Engineer: Which part of the target does the binder cover? The target is a PIN domain-containing protein from Bacteria, and the binder is a 64-residue minibinder.

Analyst: It covers a mostly helical surface with a greasy middle, polar and charged residues around it, and a few loop residues at the edges. The structures are all modelled, and whether a swap strengthens, weakens or preserves binding is likewise judged by computation, not measured. Whether any of these designs really binds is unknown.

Engineer: These are the two chains.
Target sequence: MRVVLADTSYFVAILHPRDGLHERALKVSEQMGQFKMVTTEMILSELLAYFGRKGQHLRYLAVSFVATLRENPNTEIVPQTSSQFREAFRLYRDRPDKAWSLTDCASIVLMKQRGFSEALTHDHHFVQAGFIALLVADAPPSE
Starting binder, the first parent sequence: MTIEEKRKELKKRMIKVFEKIFKNIGIPLGYIKEEIEKMDFESKEEFEKVADVFEEAAKEVLKQ

Structure prediction before any mutation:
């Protein structure tokens, strides 16, 4: 079973039908079949901030989605720790040449530590870090 | 359609959208259906904000 990191852009794409990535996110998810999803509390914080600015109904919808992920056996939500924050902060400090957010840095560190190579994301920052961003561009030829 | 009928139709379509999404990604619908069913739009503006997110995606079907 594939293990992939899912970031904010993936969750927004699947939960927001008007998002420009909505259909691509659904197609990629379908093509993957069964997979284990890993995400972080930093990512979920960004998701909640995104929907929280859109009124009470979409705020509560996002809350319900997070509650659903917490109960899903094929989803792991990595809790935020001081150690993870410091490691992400160090990468953030050490790469001023990149436009990587602190959340990007935390995700990159997690993926390296866990040995994940794939992320459900449209964020090119994951490609810059040497990972496969499953929502970036069309699927390459399957040669 | 009356305002109330439009609100009920929006909820039905939202549930169908999420049923399809969550089936494709292997996540049960969970609390999402209950949250949608509980939506009580306090104003036309609140309804339109939610409809803007969902009704546009299903707009062609509603016109048939």
């Amino acid at each position: 079973m594939r293990v992939v990191l899912a970031d904010t852009s993936y969750f927004v794409a699947i939960l927001h039908p008007r998002d420009g990535l909505h259909e691509r996110a659904l197609k990629v998810s379908e093509q993957m079949g069964q997979f284990k999803m890993v995400t972080t509390e930093m990512i979920l914080s960004e998701l909640l901030a995104y929907f929280g600015r859109k009124g009470q109904h979409l705020r509560y919808l996002a809350v319900s989605f997070v509650a659903t992920l917490r109960e899903n056996p094929n989803t792991e939500i990595v809790p935020q720790t001081s150690s993870q924050f410091r490691e992400a902060f160090r990468l953030y400090r050490d790469r001023p040449d990149k436009a990587w957010s602190l959340t990007d840095c935390a995700s990159i560190v997690l993926m390296k530590q866990r040995g994940f190579s794939e992320a459900l994301t449209h964020d090119h920052h994951f490609v810059q870090a040497g990972f496969i961003a499953l929502l970036v561009a069309d699927a390459p030829p399957s040669e | 359609m009356t305002i109330e009928e439009k609100r009920k139709e929006l909820k039905k379509r939202m549930i169908k959208v999420f049923e399809k999404i969550f089936k494709n990604i292997g996540i049960p619908l969970g609390y999402i259906k209950e949250e949608i069913e509980k939506m009580d739009f306090e104003s036309k503006e609140e309804f339109e904000k939610v409809a803007d997110v969902f009704e546009e995606a299903a707009k062609e079907v509603l016109k048939q």

Analyst: In the starting model, the binder's helix 1 sets F18, I21 and F22 against the target's L15, I14, H22, L26, L61 and F65. Its helix 2 brings Y31, I32, E35 and I36 to the target's helix around Y60 to E71. Its helix 3 places E46, V50 and V53 near the target's H57, L58 and H16.

Engineer: Start in the loop after helix 1, where the binder's I27 packs against the target's N72. Suppose someone swaps in I27→V. Is that an upgrade for binding?

Analyst: No, a large downgrade is predicted. The model no longer settles on a trustworthy placement for the binder, so V27 has no contacts worth reading. Valine is just as greasy but slightly smaller, so lost bulk is a possible reason. The parent sequence stays.

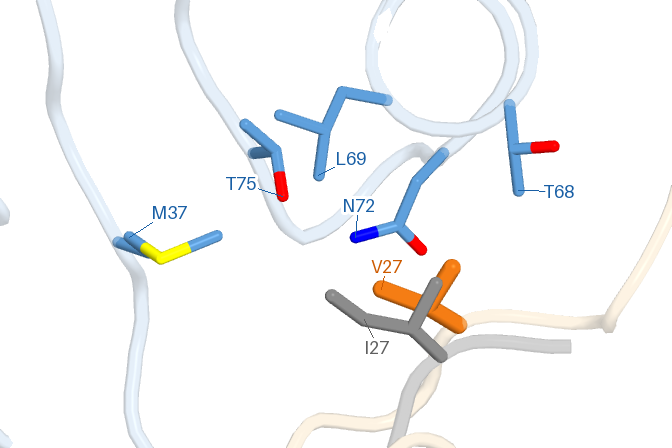
I27→V in close-up, with the old side chain gray, the new one orange, and the target's M37, T68, L69, N72 and T75 blue. Dashes in these pictures mark polar contacts in a single prediction; a bond that most other predictions lack is treated as absent in the text.

Engineer: Two residues along the same loop, the binder's L29 only grazes the target's T68. Say whether L29→H hurts or helps binding to the target.

Analyst: It hurts, by the prediction, and plainly. No reliable docked arrangement comes out for this mutant. Histidine is more polar than leucine, but with so little contact at the start, the interface doesn't explain the loss. The parent sequence is unchanged.

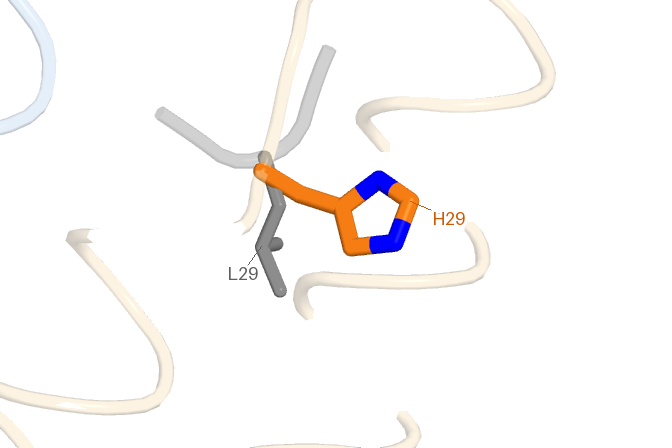
L29→H in close-up; no target residue is close enough to be drawn.

Engineer: Now helix 2, where the binder's E35 lies against the target's Y60. With E35→L, does the binder become less sticky toward the target?

Analyst: Yes, much less sticky, as predicted. The model can't place this mutant with confidence. The swap trades a negative charge for a greasy side chain, and the spot beside Y60 may suit a polar group better. That is an inference, since the starting contacts show only packing here. The parent sequence carries on as it was.

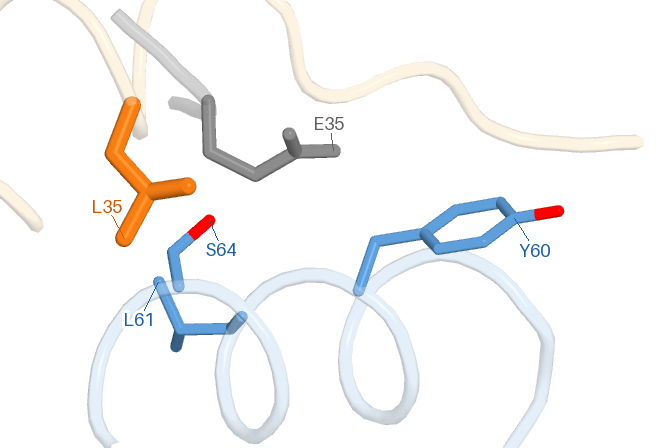
E35→L laid onto the earlier design's pose, with the target's Y60, L61 and S64 drawn.

Engineer: Back on helix 1, the binder's V17 makes only light contact with the target's P17. Suppose someone swaps in V17→G. Is that an upgrade?

Analyst: No, the model expects a large downgrade, and it gives no dependable position for the mutant. V17 offers the target little, so lost contact is a weak explanation. Glycine has no side chain and tends to loosen a helix, so the harm may lie within the binder itself. The swap is not carried forward.

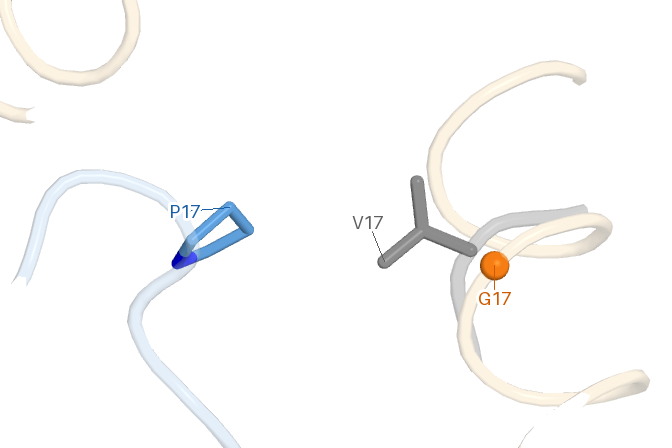
V17→G laid onto the earlier design's pose, with the target's P17 drawn.

Engineer: Return to the binder's L29, the loop residue that just brushes the target's T68. Does L29→N hurt or help?

Analyst: It hurts, and the predicted loss is large. Once more the binder has no settled place on the target. Asparagine and histidine are both more polar than leucine, so this position seems to prefer a greasy side chain. The faint contact with T68 doesn't show why. The parent sequence still has L29.

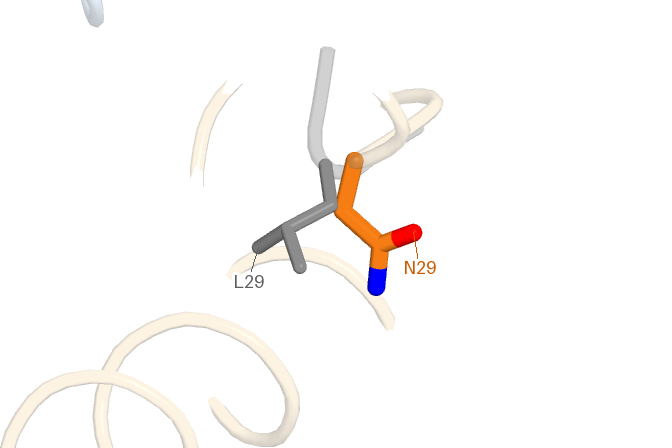
L29→N in close-up; no target residue is close enough to be drawn.

Engineer: On helix 4, the binder's small A57 packs against the target's P17. With A57→V, does the binder become less sticky?

Analyst: Yes, plainly less sticky in the prediction. The modelled complex loses its definition, so no new contacts can be listed for V57. Valine is bulkier than alanine, and it may crowd a place where a small side chain already fits against P17. A57 remains in the parent sequence.

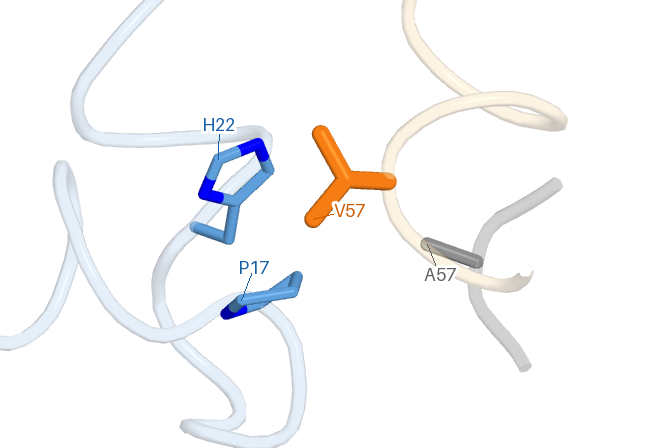
A57→V in close-up, with the target's P17 and H22 drawn.

Engineer: The binder's Y31, at the start of helix 2, packs on the target's S64, A67 and E71, and also hydrogen-bonds to E71. Suppose someone swaps in Y31→F. Is that an upgrade?

Analyst: No, it's a large downgrade by prediction, with no binding arrangement the model can vouch for. Phenylalanine keeps the aromatic ring but lacks the hydroxyl, so it can't replace the side-chain hydrogen bond to E71. That loss is a likely reason. The parent sequence keeps its tyrosine.

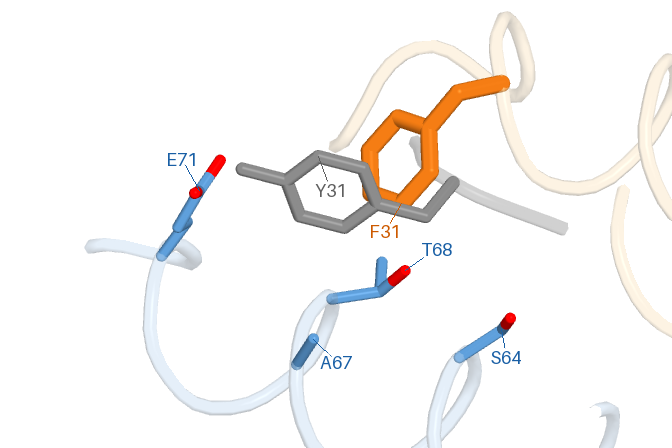
Y31→F in close-up, with the target's S64, A67, T68 and E71 drawn.

Engineer: On helix 3, the binder's V50 packs against the target's H57. Say whether V50→Q hurts or helps.

Analyst: Hurts, with a large predicted loss. The model can't decide how this mutant sits on the target. Glutamine is longer and polar, which probably suits a packing position less well than valine does. The parent sequence goes forward without the swap.

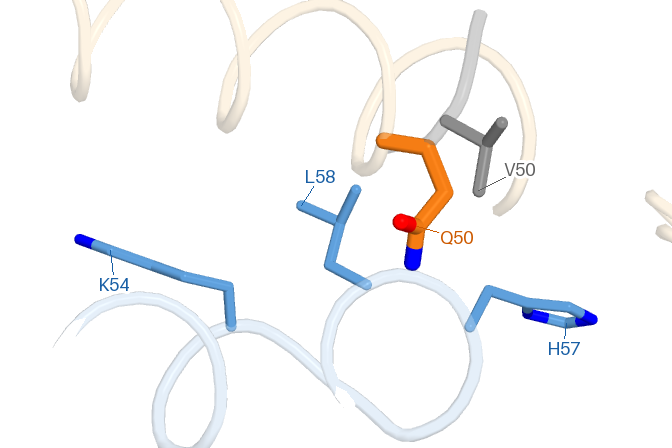
V50→Q in close-up, with the target's K54, H57 and L58 drawn.

Engineer: What about a smaller side chain at the same position, where V50 lies on the target's H57? With V50→A, does the binder become less sticky?

Analyst: Yes, far less sticky according to the model, which again finds no pose it trusts. Alanine stays nonpolar but has less surface to pack with. Taken with the glutamine mutant, this suggests the position wants a side chain that is both greasy and big enough to fill the space. V50 stays.

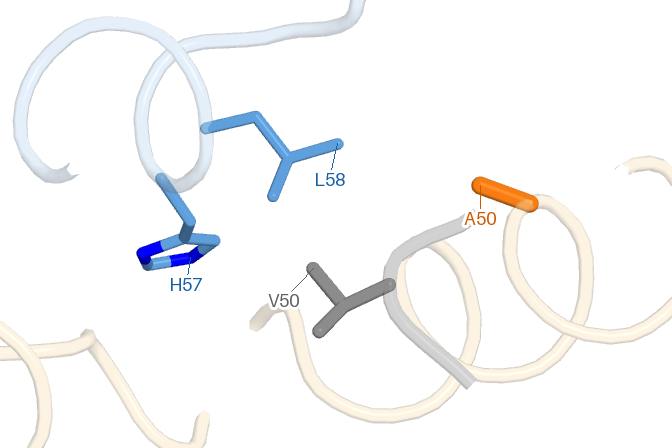
V50→A laid onto the earlier design's pose, with the target's H57 and L58 drawn.

Engineer: In helix 1, the binder's F18 packs on the target's L15 and L61. Suppose someone swaps in F18→Y. Would that be an upgrade?

Analyst: Yes, a clear upgrade is predicted. Y18 still packs on L15 and L61, and its side chain adds a hydrogen bond to the backbone of L15. The likely gain is that the added hydroxyl finds a partner while the ring keeps its greasy contacts. This swap is carried forward, so the parent sequence now has Y18.

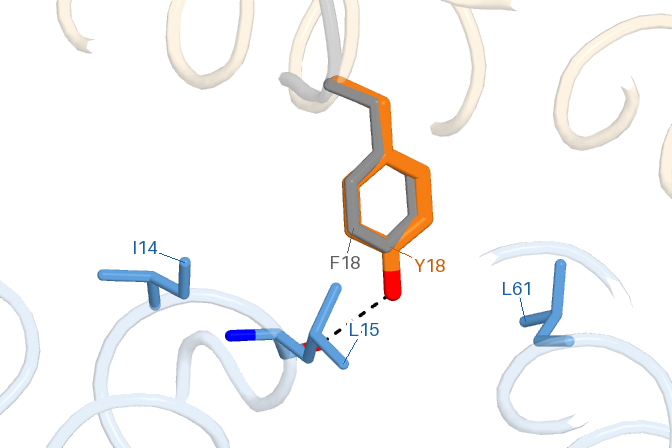
F18→Y in close-up, with the target's I14, L15 and L61 drawn.

Engineer: With Y18 in place, look at the binder's I32 in helix 2, which packs on the target's L61, S64 and F65. Does I32→P hurt or help?

Analyst: It hurts badly, in the model's estimate, and the complex has no clear geometry left. Proline fits poorly inside a helix and also has less greasy bulk than isoleucine, so both the helix and the packing may suffer. The Y18 parent sequence stands.

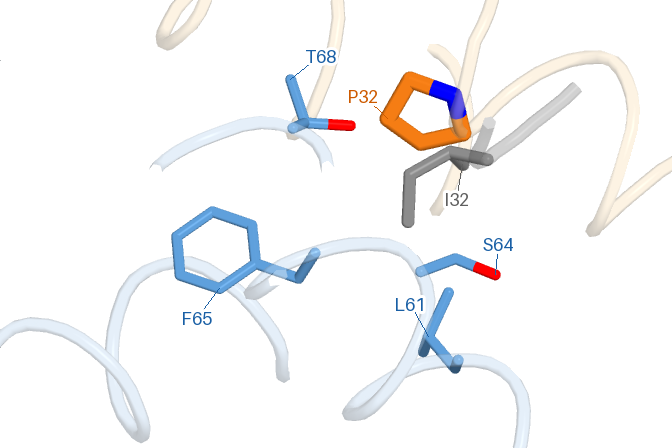
I32→P in close-up, with the target's L61, S64, F65 and T68 drawn.

Engineer: In this parent sequence, the binder's Y31 packs on the target's S64, A67 and E71 and hydrogen-bonds to E71, while its backbone hydrogen-bonds to T68. If Y31→W goes in, is the binder less sticky?

Analyst: Yes, predicted to be far less sticky, with no pose firm enough to interpret. Tryptophan is aromatic but larger, and it lacks tyrosine's hydroxyl. As with phenylalanine, losing that group is a plausible reason, though the extra size may matter too. Y31 stays in the parent sequence.

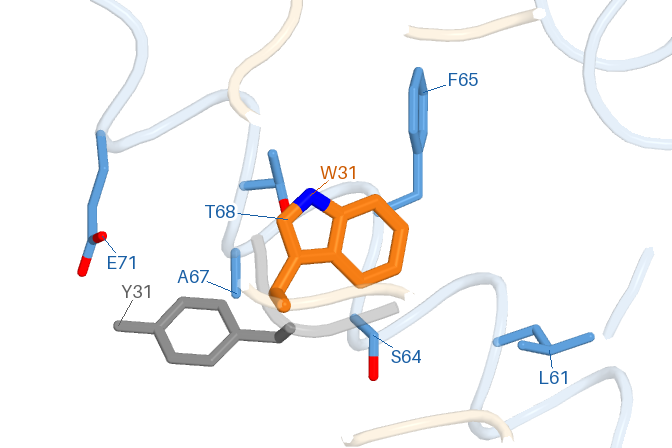
Y31→W laid onto the earlier design's pose, with the target's L61, S64, F65, A67, T68 and E71 drawn.

Engineer: In the loop, the binder's P28 lightly touches the target's T68 and N72. Suppose someone swaps in P28→L. Is that an upgrade?

Analyst: No, the prediction is a large downgrade, and the binder's placement becomes unreliable. P28 has little contact to lose. Proline is stiffer than leucine, so the loop may depend on it to hold its shape, but the contacts can't confirm that. The swap is dropped.

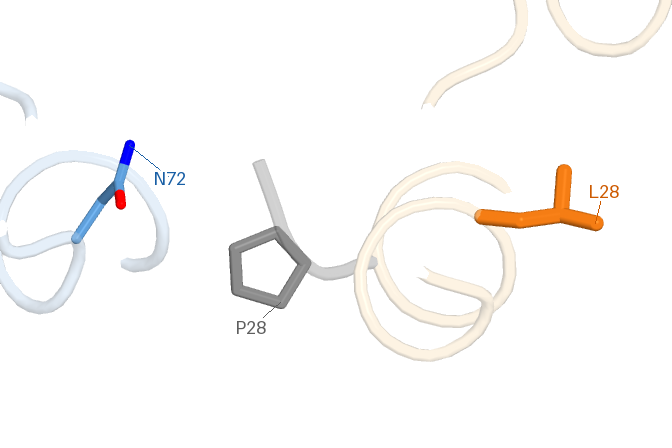
P28→L laid onto the earlier design's pose, with the target's N72 drawn.

Engineer: The binder's F22, in helix 1, packs on the target's L15 and F65. Say whether F22→I hurts or helps.

Analyst: Hurts, and the predicted loss is large. This time there are contacts to compare: I22 holds no lasting contact with the target. Nearby, the binder's I27 gains packing on T68, but the backbone hydrogen bond from Y31 to T68 disappears. Isoleucine is smaller and has no aromatic ring, so it probably can't cover L15 and F65 as phenylalanine does. F22 remains.

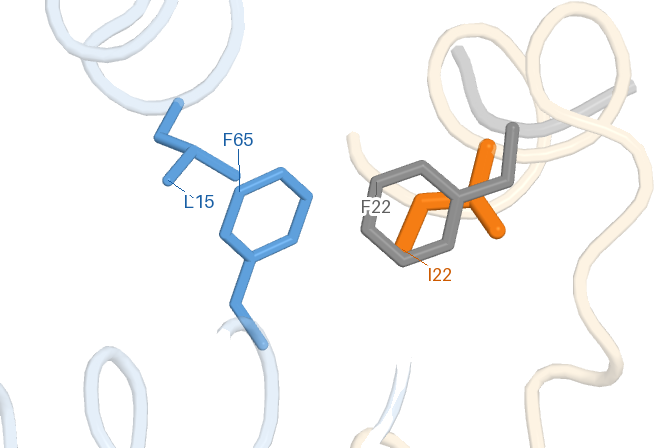
F22→I in close-up, with the target's L15 and F65 drawn.

Engineer: Take the binder's I27 again. In the current parent sequence it lightly touches the target's M37, T68, L69, N72 and T75. With I27→A, does the binder become less sticky?

Analyst: Yes, much less sticky, the model predicts, and it offers no convincing docked state. Alanine is much smaller than isoleucine. Since valine also falls short here, the pattern fits a need for isoleucine's full bulk, even though each contact is light. The parent sequence retains I27.

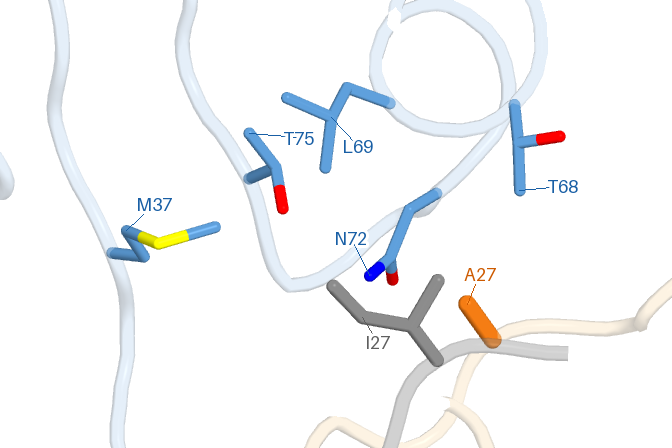
I27→A in close-up, with the target's M37, T68, L69, N72 and T75 drawn.

Engineer: Next to Y31, the binder's G30 sits in the loop and just reaches the target's T68. Suppose someone swaps in G30→E. Would that be an upgrade?

Analyst: No, a large downgrade is expected. The whole binder shifts, and E30 finds no stable partner on the target. Y31 loses its packing on S64 and its backbone hydrogen bond to T68, and E35 loses its packing on L61. A likely reason is that a large charged side chain doesn't fit where glycine has none. The parent sequence stays as it is.

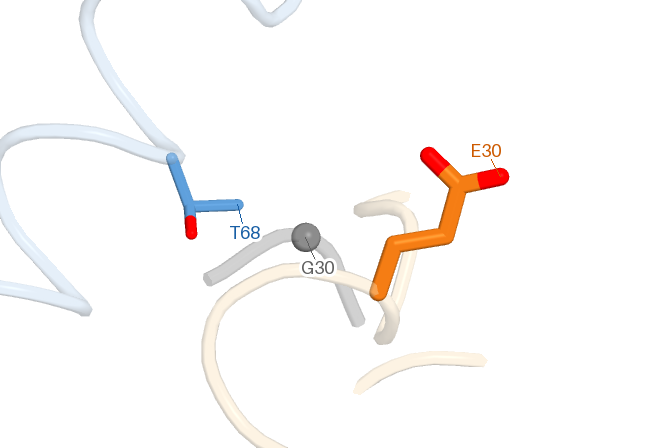
G30→E in close-up, with the target's T68 drawn.

Engineer: Near the end of helix 1, the binder's N24 has only slight contact with the target's S29. Does N24→K hurt or help?

Analyst: It helps, with a large predicted gain. K24 packs on the target's L26 and E30. Elsewhere, the binder's I25 now packs on I14, and E35 both packs on and hydrogen-bonds to S64, while M39 gives up its packing on L61. Lysine is longer than asparagine, and its positive charge should be attracted to the negative E30. The parent sequence now carries both Y18 and K24.

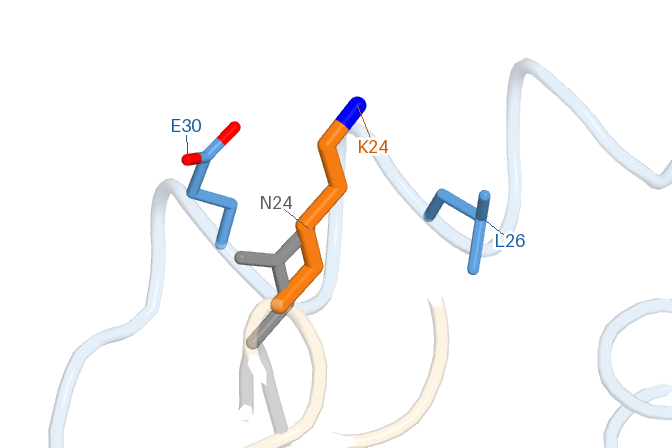
N24→K in close-up, with the target's L26 and E30 drawn.

Engineer: In that parent sequence, the binder's Y31 packs on the target's S64, A67, T68 and E71, hydrogen-bonds to E71, and bonds to T68 through its backbone. With Y31→K, does the binder become less sticky?

Analyst: Yes, plainly less sticky by prediction. K31 only skims S64 and T68, and the binder's E35 loses both its packing and its hydrogen bond to S64. Lysine's positive charge might suit E71, but no such contact appears, and the aromatic ring is gone. The parent sequence keeps Y31.

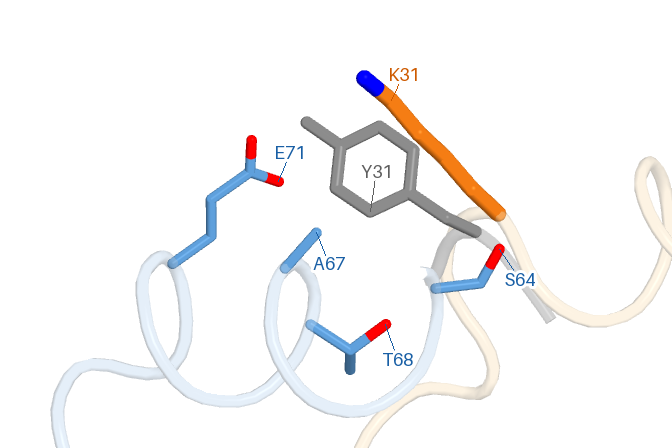
Y31→K in close-up, with the target's S64, A67, T68 and E71 drawn.

Engineer: So which design comes out on top?

Analyst: The one with F18→Y and N24→K, predicted to be far better than the starting design, with a confidently modelled interface.
Final binder: MTIEEKRKELKKRMIKVYEKIFKKIGIPLGYIKEEIEKMDFESKEEFEKVADVFEEAAKEVLKQ

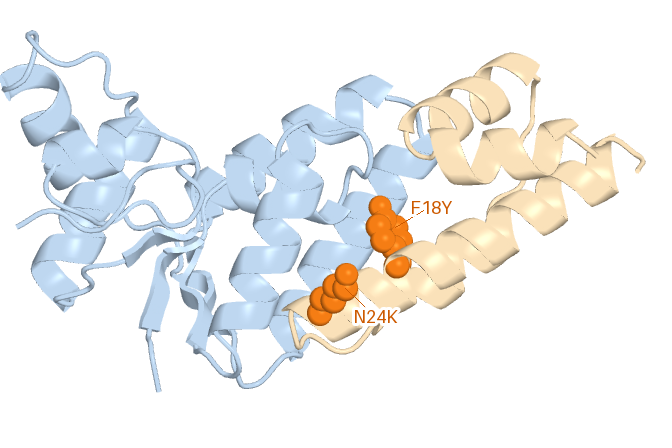
The whole final complex, with the target pale blue, the binder pale orange, and the side chains that differ from the start shown as orange spheres.

Engineer: What does this target want from a binder?

Analyst: The predictions favor a greasy, partly aromatic core with polar groups placed where they find partners. On helix 1, position 18 does best with tyrosine, which packs on L15 and L61 and bonds to the backbone of L15. Position 22 favors phenylalanine over isoleucine against L15 and F65. Position 24 favors a long, positive side chain near E30.

On helix 2, position 31 favors tyrosine: phenylalanine, tryptophan and lysine all do worse, so neither a ring nor a charge alone seems enough. Position 35 favors glutamate over leucine, and position 32 should avoid proline. On helix 3, position 50 favors valine against H57, rather than something smaller or polar.

The loop tolerates little. I27 outdoes both smaller greasy side chains, L29 outdoes two polar ones, and P28 and G30 each beat the one alternative tried, though light contacts leave the reasons uncertain. Avoid glycine at position 17 and extra bulk at position 57. E46, which hydrogen-bonds to Q56 and H57 in the final model, is worth keeping too, but no swap tests it.